Substitutions in a minibinder against a Rhodocyclus oxidase family protein

The target is a pyridoxamine 5'-phosphate oxidase family protein from Rhodocyclus. Every structure and outcome here is a computational prediction, and none comes from an assay.

Target sequence: MAKYTLAAEIRELLNRADSVKTLALLAEDGSPYVIFAPGLHVDDDGRLVYPEAFEHSQLNALLVRAVWFKRPLTVALLAADGRSFQIAATPYKAVISGPLFEHYYRQKQQADAAFSLSTVWLIDALSVSETSDPVRGPASETGRMPLLHLDRIARPASN

Starting minibinder, 63 residues: SLEEIAEKLLEIYKELVKEYGDPEEVKVSIENGDITAKAEGEDGDVYHRLSAKDALEIIEEAQ

Structure prediction before any mutation:
């Protein structure tokens, strides 16, 4: 089975400290749940990794449910250069002990002696799409904006 | 009962863990009224704790 692999550029952007990263999931009531995830990164094996500090956080609970219900999540990535991307993904492992957990435990311990680590989440990327407008220029703004100006409250075209 | 729920969850969990690797051991147990699913694997122990309510929802959707 061919597994989707994040392109090298996306992996590099995810790992930059100046990139903004979010996780978006559906809450139990069907509303969107969105949280900034600065610890989200790609490891040397190309896996999306999120170190969760608190077992009882709402995010942790939603990730557990997403594994069991096979629900997707979305990563929004905003690079420092203004490009943005949407990464469709699904969590698949909640690692709580062993060599991988110890690796992140020691990393956080070195950064903050009062740190917490409950769970190391492994997440499979499924696809990536760029959501930013084309590079800045007169044509790029008008080419993207005419329908938005006419549809000021309407949903953007997609798919 | 919780025991019946745990048995059904074990079957569902076995299928889930196949998708991300073959853990050496898969267990589902009951602790303080919660259901814990655990697997041992190459990256370490994987573990999920579920309320009885969440477990029932998972079983219902899997059918």
């Amino acid at each position: 089975m061919a597994k989707y692999t994040l392109a090298a550029e996306i992996r590099e952007l995810l790992n930059r400290a100046d990139s903004v990263k979010t996780l978006a999931l559906l809450a139990e009531d069907g509303s969107p749940y969105v949280i900034f995830a600065p610890g989200l990164h790609v490891d040397d094996d190309g896996r999306l990794v999120y170190p969760e500090a608190f077992e009882h956080s709402q995010l942790n609970a939603l990730l557990v449910r997403a594994v069991w219900f096979k629900r997707p999540l979305t990563v929004a990535l905003l690079a420092a250069d203004g490009r943005s991307f949407q990464i469709a993904a699904t969590p698949y492992k909640a690692v709580i002990s062993g060599p991988l957990f110890e690796h992140y435990y020691r990393q956080k311990q070195q950064a903050d002696a009062a740190f917490s680590l409950s769970t190391v989440w492994l997440i499979d990327a499924l696809s990536v799409s760029e959501t930013s407008d084309p590079v800045r220029g007169p044509a790029s703004e008008t080419g993207r904006m005419p329908l938005l100006h006419l549809d000021r409250i309407a949903r953007p075209a997609s798919n | 009962s919780l025991e019946e729920i745990a048995e059904k969850l074990l079957e569902i969990y076995k299928e889930l863990v196949k998708e991300y690797g073959d853990p050496e051991e898969v267990k589902v147990s009951i602790e303080n009224g919660d259901i814990t699913a655990k697997a041992e694997g190459e990256d370490g122990d994987v573990y999920h704790r579920l309320s009885a309510k969440d477990a029932l929802e998972i079983i219902e959707e899997a059918q």

The starting design lays its third strand, D45 to L50, alongside the target's A94 to S97, making backbone hydrogen bonds. The binder's L9, I12, Y13, L16, A37, H48, L50 and I58 gather around the target's W68, a helical residue. The binder's second helix meets the target's R65 and F69, and salt bridges dot the rim. Each variant is made from, and compared with, the template: the best design so far.

1. Problem: The binder's loop residue D43 forms salt bridges with the target's R47 and K93 and touches L100. Its E57, in the second helix, pairs with the target's R65 and touches F69. D43I with E57F: keep or toss? Solution: Toss; predicted binding worsens greatly. The variant has no reliable modelled placement on the target. Trading acids for hydrophobic groups beside positive charges may be costly, but the two effects cannot be separated.

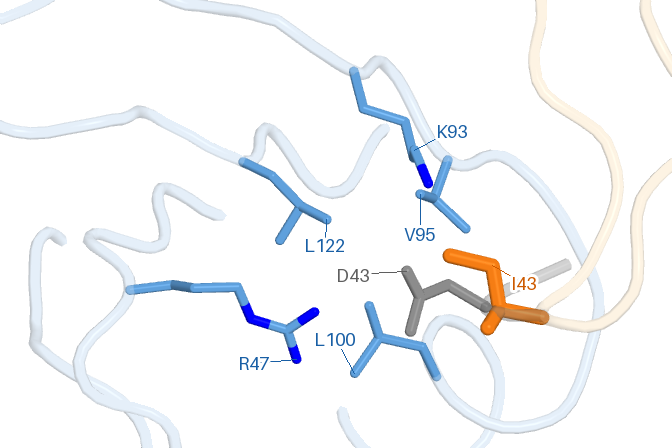
D43I, with the old side chain in gray, the new one in orange, and target residues, including R47, K93 and L100, in blue. Dashes in these pictures mark polar contacts in a single prediction; the text goes by what most predictions agree on, which may be fewer bonds.

2. Problem: The binder's Y13, in the first helix, rests against the target's W68. Does Y13F loosen the binder's hold? Solution: No, the predicted hold becomes much firmer, and this variant becomes the template. F13 still meets W68. Elsewhere, the binder's Y47 gains a hydrogen bond to the target's E55, and D45 and H48 gain contacts with the target's I96 and V67, while D43 loses its salt bridges. Only a hydroxyl is removed, so perhaps that polar group fits poorly in the hydrophobic cluster.

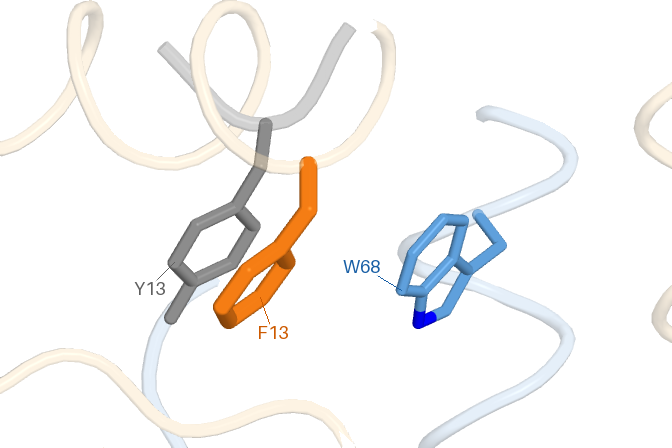
Y13F beside the target's W68.

3. Problem: The binder's R49, on the third strand, forms a salt bridge with the target's E55 and lies against H56. Predict the effect of R49K on complex formation. Solution: Complex formation is predicted to be disfavoured, so the template stays. K49 only grazes the target's E55 and V64. Positive charge alone seems insufficient; arginine's longer reach and flat guanidinium group probably let it engage E55 and H56 together.

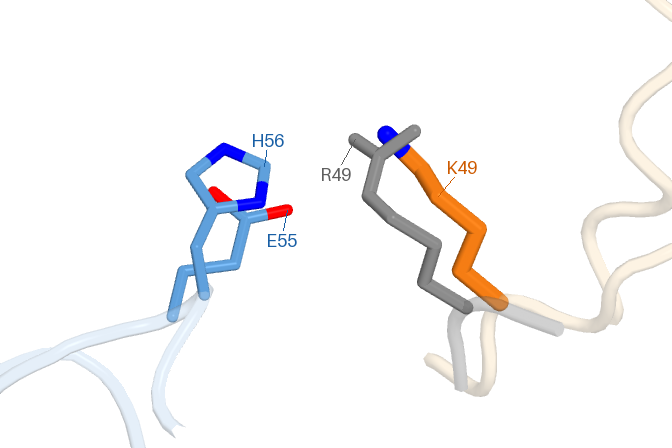
R49K with the target's E55 and H56.

4. Problem: The binder's H48, also on the third strand, touches the target's V64 and V67 and hydrogen-bonds to W68, while R49 engages E55 and H56. Is H48L with R49Y likely to strengthen binding? Solution: No, it is predicted to weaken it greatly, and we discard it. No dependable bound arrangement emerges. Leucine cannot make histidine's hydrogen bond and tyrosine cannot make arginine's salt bridge, so either loss could be responsible.

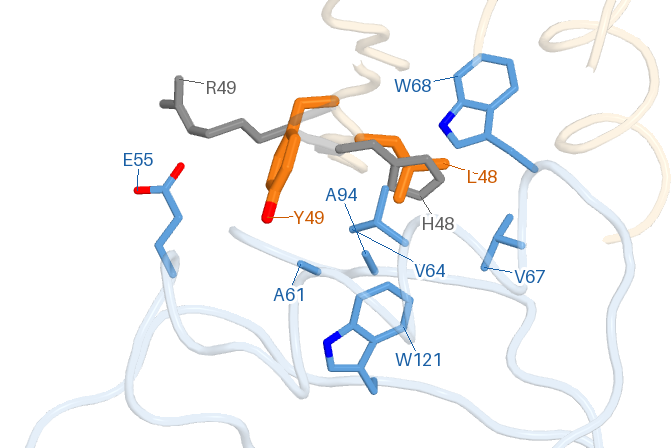
H48L and R49Y, with target residues including E55, V64, V67 and W68.

5. Problem: The binder's T36, on the second strand, makes no consistent contact with the target. Does T36K favour or disfavour binding? Solution: It favours predicted binding and joins Y13F in the template. K36 makes no consistent contact either, although the binder's R49 gains a hydrogen bond to the target's H56. The effect is presumably indirect, and the contacts do not establish its cause.

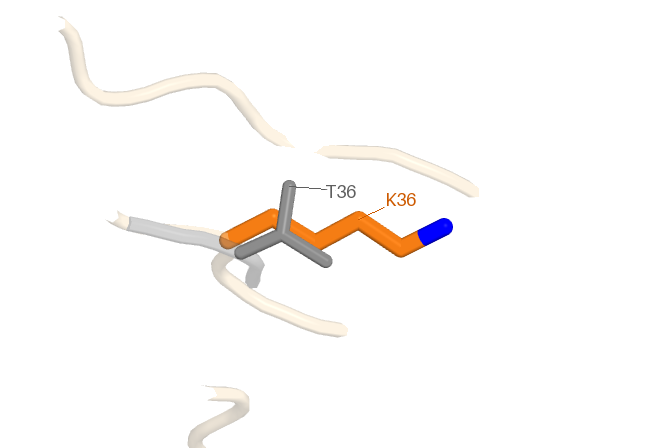
T36K, with no target residue near enough to be drawn.

6. Problem: The binder's L50, on the third strand, sits against the target's V64 and W68. Choose one label for L50Q: beneficial, detrimental or neutral. Solution: Strongly detrimental in the prediction, so L50 stays. The modelled complex no longer settles into a credible arrangement. Glutamine is close to leucine in size, but its amide needs hydrogen-bond partners that this largely nonpolar spot probably cannot supply.

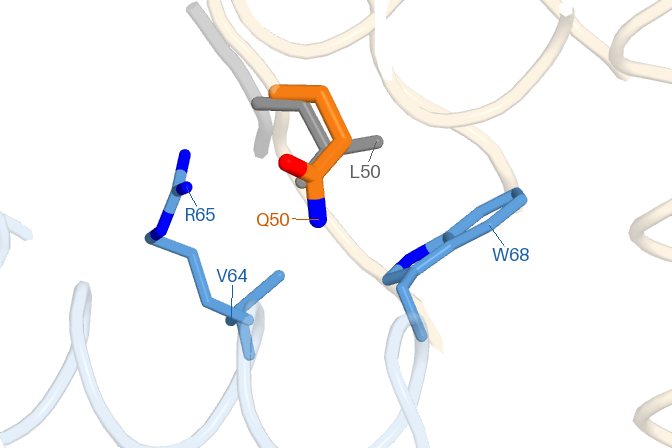
L50Q with the target's V64, R65 and W68.

7. Problem: The binder's I58, in the second helix, touches the target's W68 and F69. I58V: keep or toss? Solution: Either would do, since predicted binding is about the same; the template retains I58. V58 reaches both rings, suggesting that a slightly smaller branched hydrophobic group is enough here.

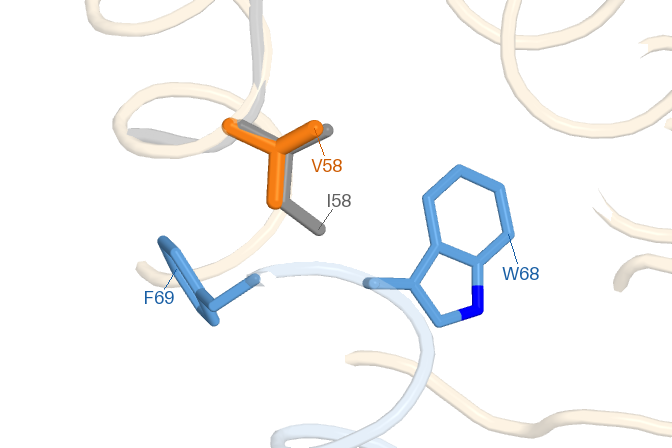
I58V with the target's W68 and F69.

8. Problem: The binder's Y47, on the third strand, bonds backbone to backbone with the target's A94, leans on I96 and hydrogen-bonds to E55. Does Y47F reduce the hold? Solution: No, the predicted hold is essentially unaffected, and the template is unchanged. F47 preserves the A94 and I96 contacts. The bond to E55 disappears, as does the one between the binder's R49 and the target's H56, so neither appears essential.

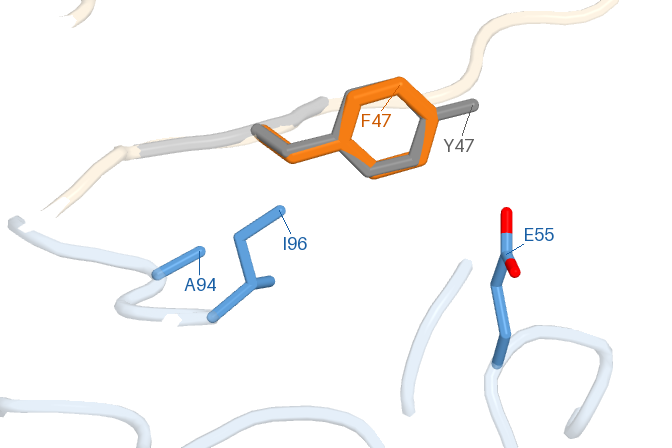
Y47F with the target's E55, A94 and I96.

9. Problem: The binder's D54, in the second helix, forms a salt bridge with the target's R65 but also lies near the like-charged E28. What does D54F do to complex formation? Solution: Complex formation is predicted to be strongly disfavoured, so D54 stays. F54 touches the target's V64, R65, W68 and F69, but the salt bridge is gone, and the binder's third strand loses contacts with the target's E55, H56 and I96. The ring may deprive R65 of a partner and shift the binder. Touching more residues need not mean fitting better.

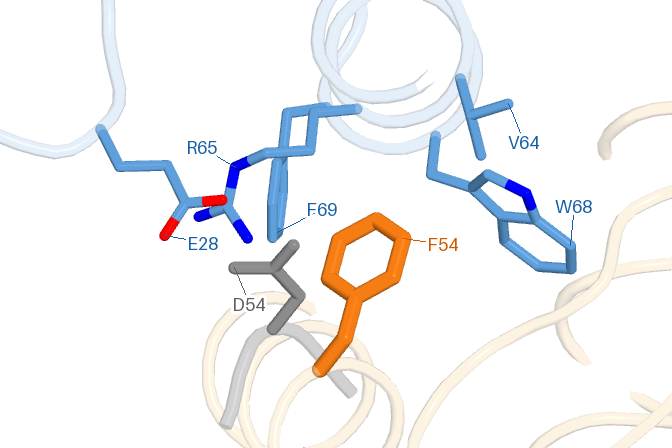
D54F with the target's E28, V64, R65, W68 and F69.

10. Problem: The binder's Y20, in the first helix, lies against the target's Y92. Is Y20E likely to strengthen binding? Solution: No, it is predicted to be neutral, and we do not adopt it. E20 still touches Y92, so this contact apparently needs no aromatic ring and tolerates a charge.

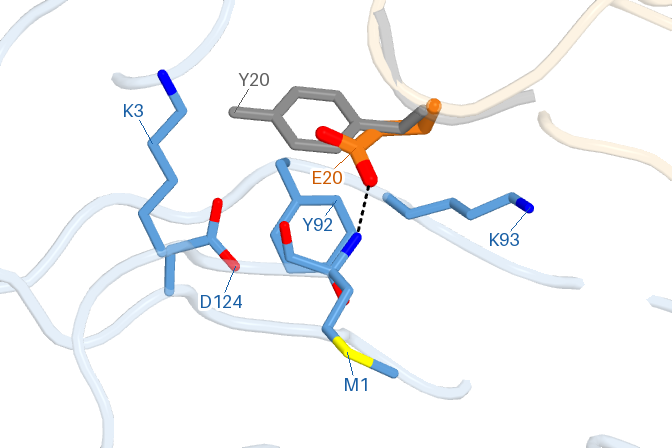
Y20E, with target residues including Y92 and K93.

11. Problem: The binder's Y20 still meets the target's Y92, and its Y47 meets E55, A94 and I96. Does Y20L with Y47M favour or disfavour binding? Solution: The pair favours predicted binding, and both substitutions enter the template. L20 keeps the Y92 contact; M47 keeps the backbone bond to A94 and fits against E55 and I96. The binder's E19 gains a salt bridge with the target's K70, although its E31 now approaches the like-charged E55. Nonpolar, more flexible side chains may settle better here, but neither substitution is tested alone, so neither earns the credit.

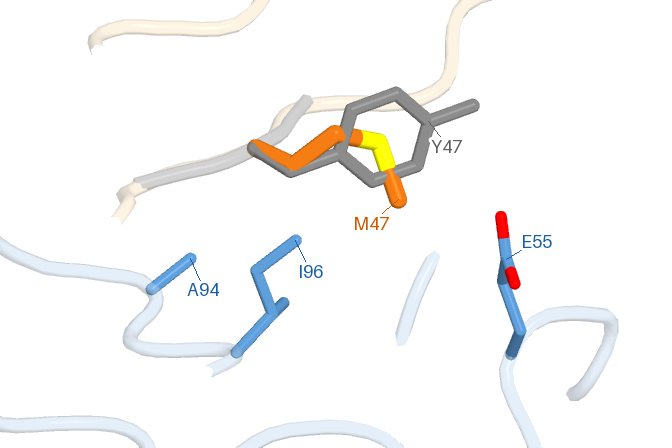
Y47M with the target's E55, A94 and I96.

12. Problem: The binder's E61, late in the second helix, touches the target's F69. Is E61S beneficial, detrimental or neutral? Solution: Neutral, by prediction, and the template keeps E61. The shorter serine hardly reaches F69, which suggests that this peripheral contact contributes little.

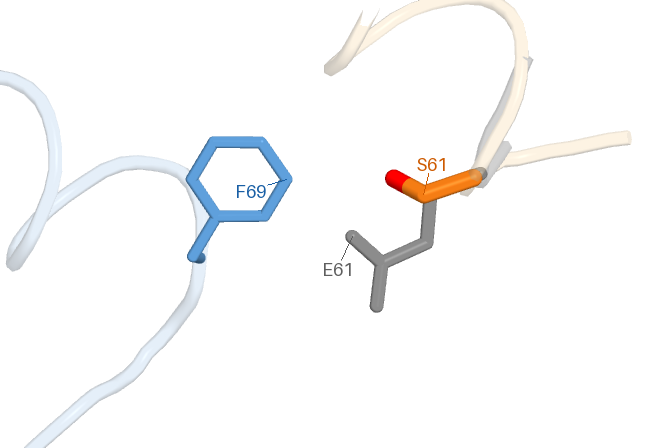
E61S beside the target's F69.

13. Problem: The binder's L16, in the first helix, rests against the target's W68. L16V: keep or toss? Solution: Toss; predicted binding worsens greatly. V16 still touches W68, but the binder's A37 no longer does, and the salt bridge from its E19 to the target's K70 is lost. Valine is shorter and less suited to helices, so it may alter how the cluster closes around W68.

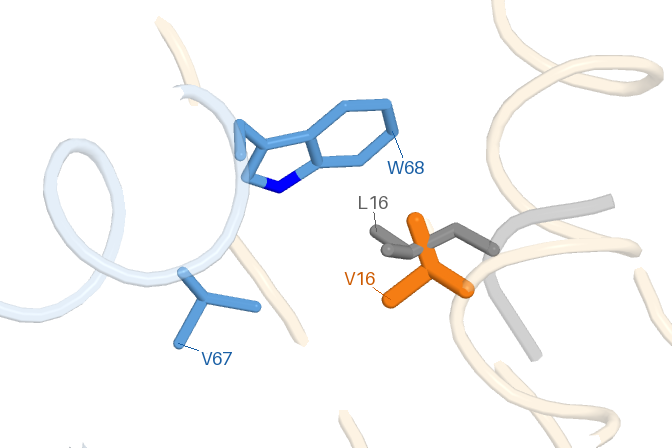
L16V with the target's V67 and W68.

14. Problem: Take the same binder L16, against the target's W68. Does L16F reduce the hold? Solution: Yes, the predicted hold is reduced, and L16 stays. F16 reaches the target's V67 as well as W68, but the binder's L9 and A37 lose W68, and E19 again loses K70. With smaller and larger residues both faring worse, leucine's particular shape seems to matter.

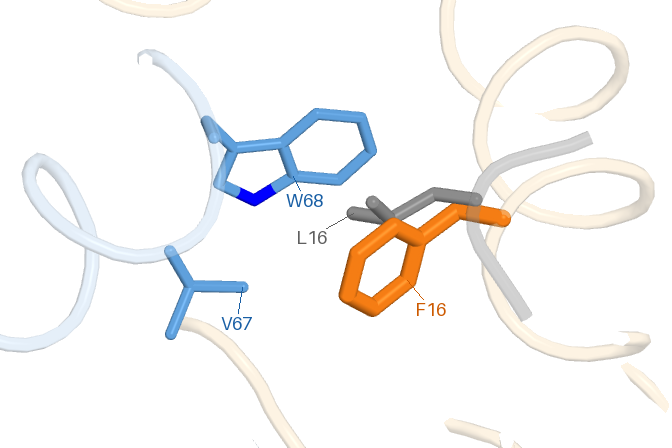
L16F with the target's V67 and W68.

15. Problem: The binder's D45, on the third strand, touches the target's I96 and makes hydrogen bonds involving the backbone with I96 and S97. Predict the effect of D45M on complex formation. Solution: Complex formation is predicted to be disfavoured, so D45 stays. M45 bonds backbone to backbone with both residues and still touches I96, while the binder's M47 and E57 lose contact with the target's E55 and F69, respectively. A short polar group may suit this spot better, though the local contacts do not clearly explain the decline.

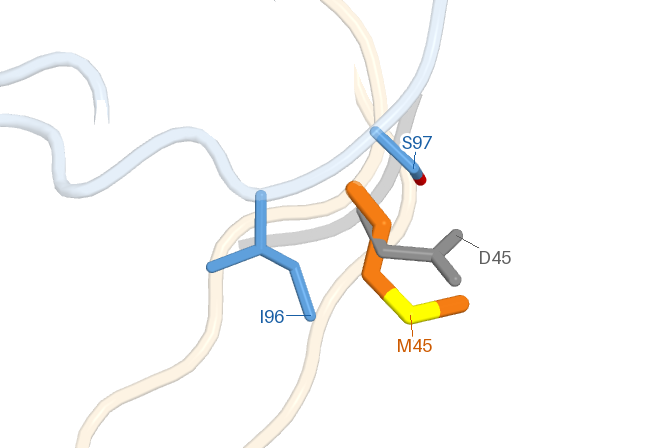
D45M with the target's I96 and S97.

16. Problem: The binder's M47 meets the target's E55, A94 and I96, and its R49 touches H56 and pairs with E55. Is M47F with R49F likely to strengthen binding? Solution: No, it is predicted to weaken it greatly, and we discard it. F47 retains A94 and I96, and F49 retains H56, but neither engages E55. Phenylalanine at 47 is tolerated in variant 8, so suspicion falls on losing arginine, although this pair does not isolate it.

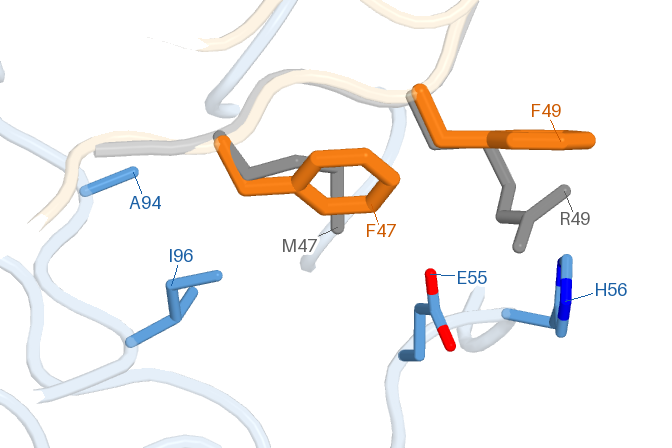
M47F and R49F with the target's E55, H56, A94 and I96.

17. Problem: The binder's E57, in the second helix, pairs with the target's R65 and touches F69. Does E57Y favour or disfavour binding? Solution: It is predicted to do neither, so the template stands. Y57 keeps the F69 contact and gives up the salt bridge. That bridge seems dispensable, perhaps because the binder's D54 still partners R65.

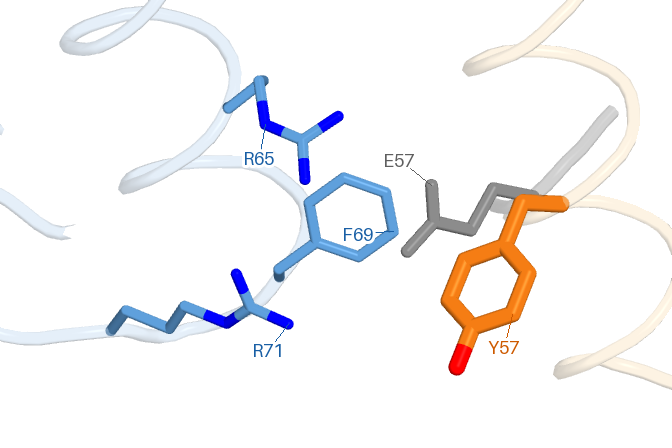
E57Y with the target's R65, F69 and R71.

The best design overall is variant 11, carrying Y13F, Y20L, T36K and Y47M. Its predicted binding is far better than that of the starting design, and its interface is modelled with confidence.

Final sequence: SLEEIAEKLLEIFKELVKELGDPEEVKVSIENGDIKAKAEGEDGDVMHRLSAKDALEIIEEAQ

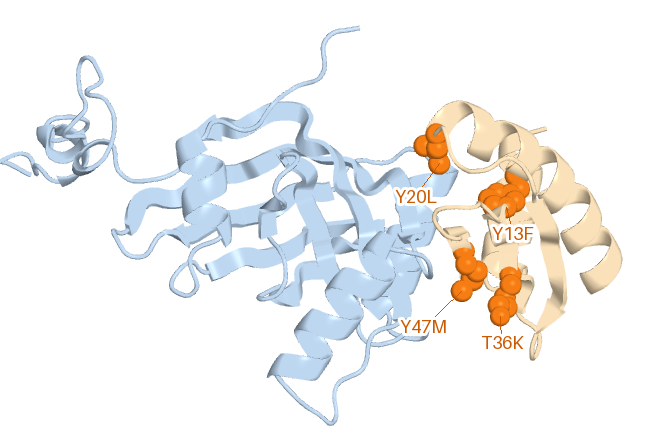
The whole final complex, with the target in pale blue, the binder in pale orange, and side chains that differ from the start as orange spheres.

What, then, does this target want? The predictions favour a well-fitted hydrophobic cluster around its W68, with phenylalanine at binder position 13, leucine at 16 and 50, and isoleucine or valine at 58, supported by L9, I12 and A37. They also favour a binder strand paired with the target's A94 to S97, carrying aspartate at 45 and arginine at 49, the latter facing the target's E55 and H56. The binder's H48 hydrogen-bonds to W68 in the best design, though it is never changed alone. At binder position 54, aspartate is preferred to phenylalanine opposite the target's R65.

The predictions further favour lysine at binder position 36, for unclear reasons, and leucine at 20 together with methionine at 47. Positions 20, 57 and 61 each tolerate a quite different side chain. They argue against polar groups at 13 or 50, resizing L16, replacing R49 even with lysine, putting bulky hydrophobic residues in place of D45 or D54, and making D43 and E57 hydrophobic together.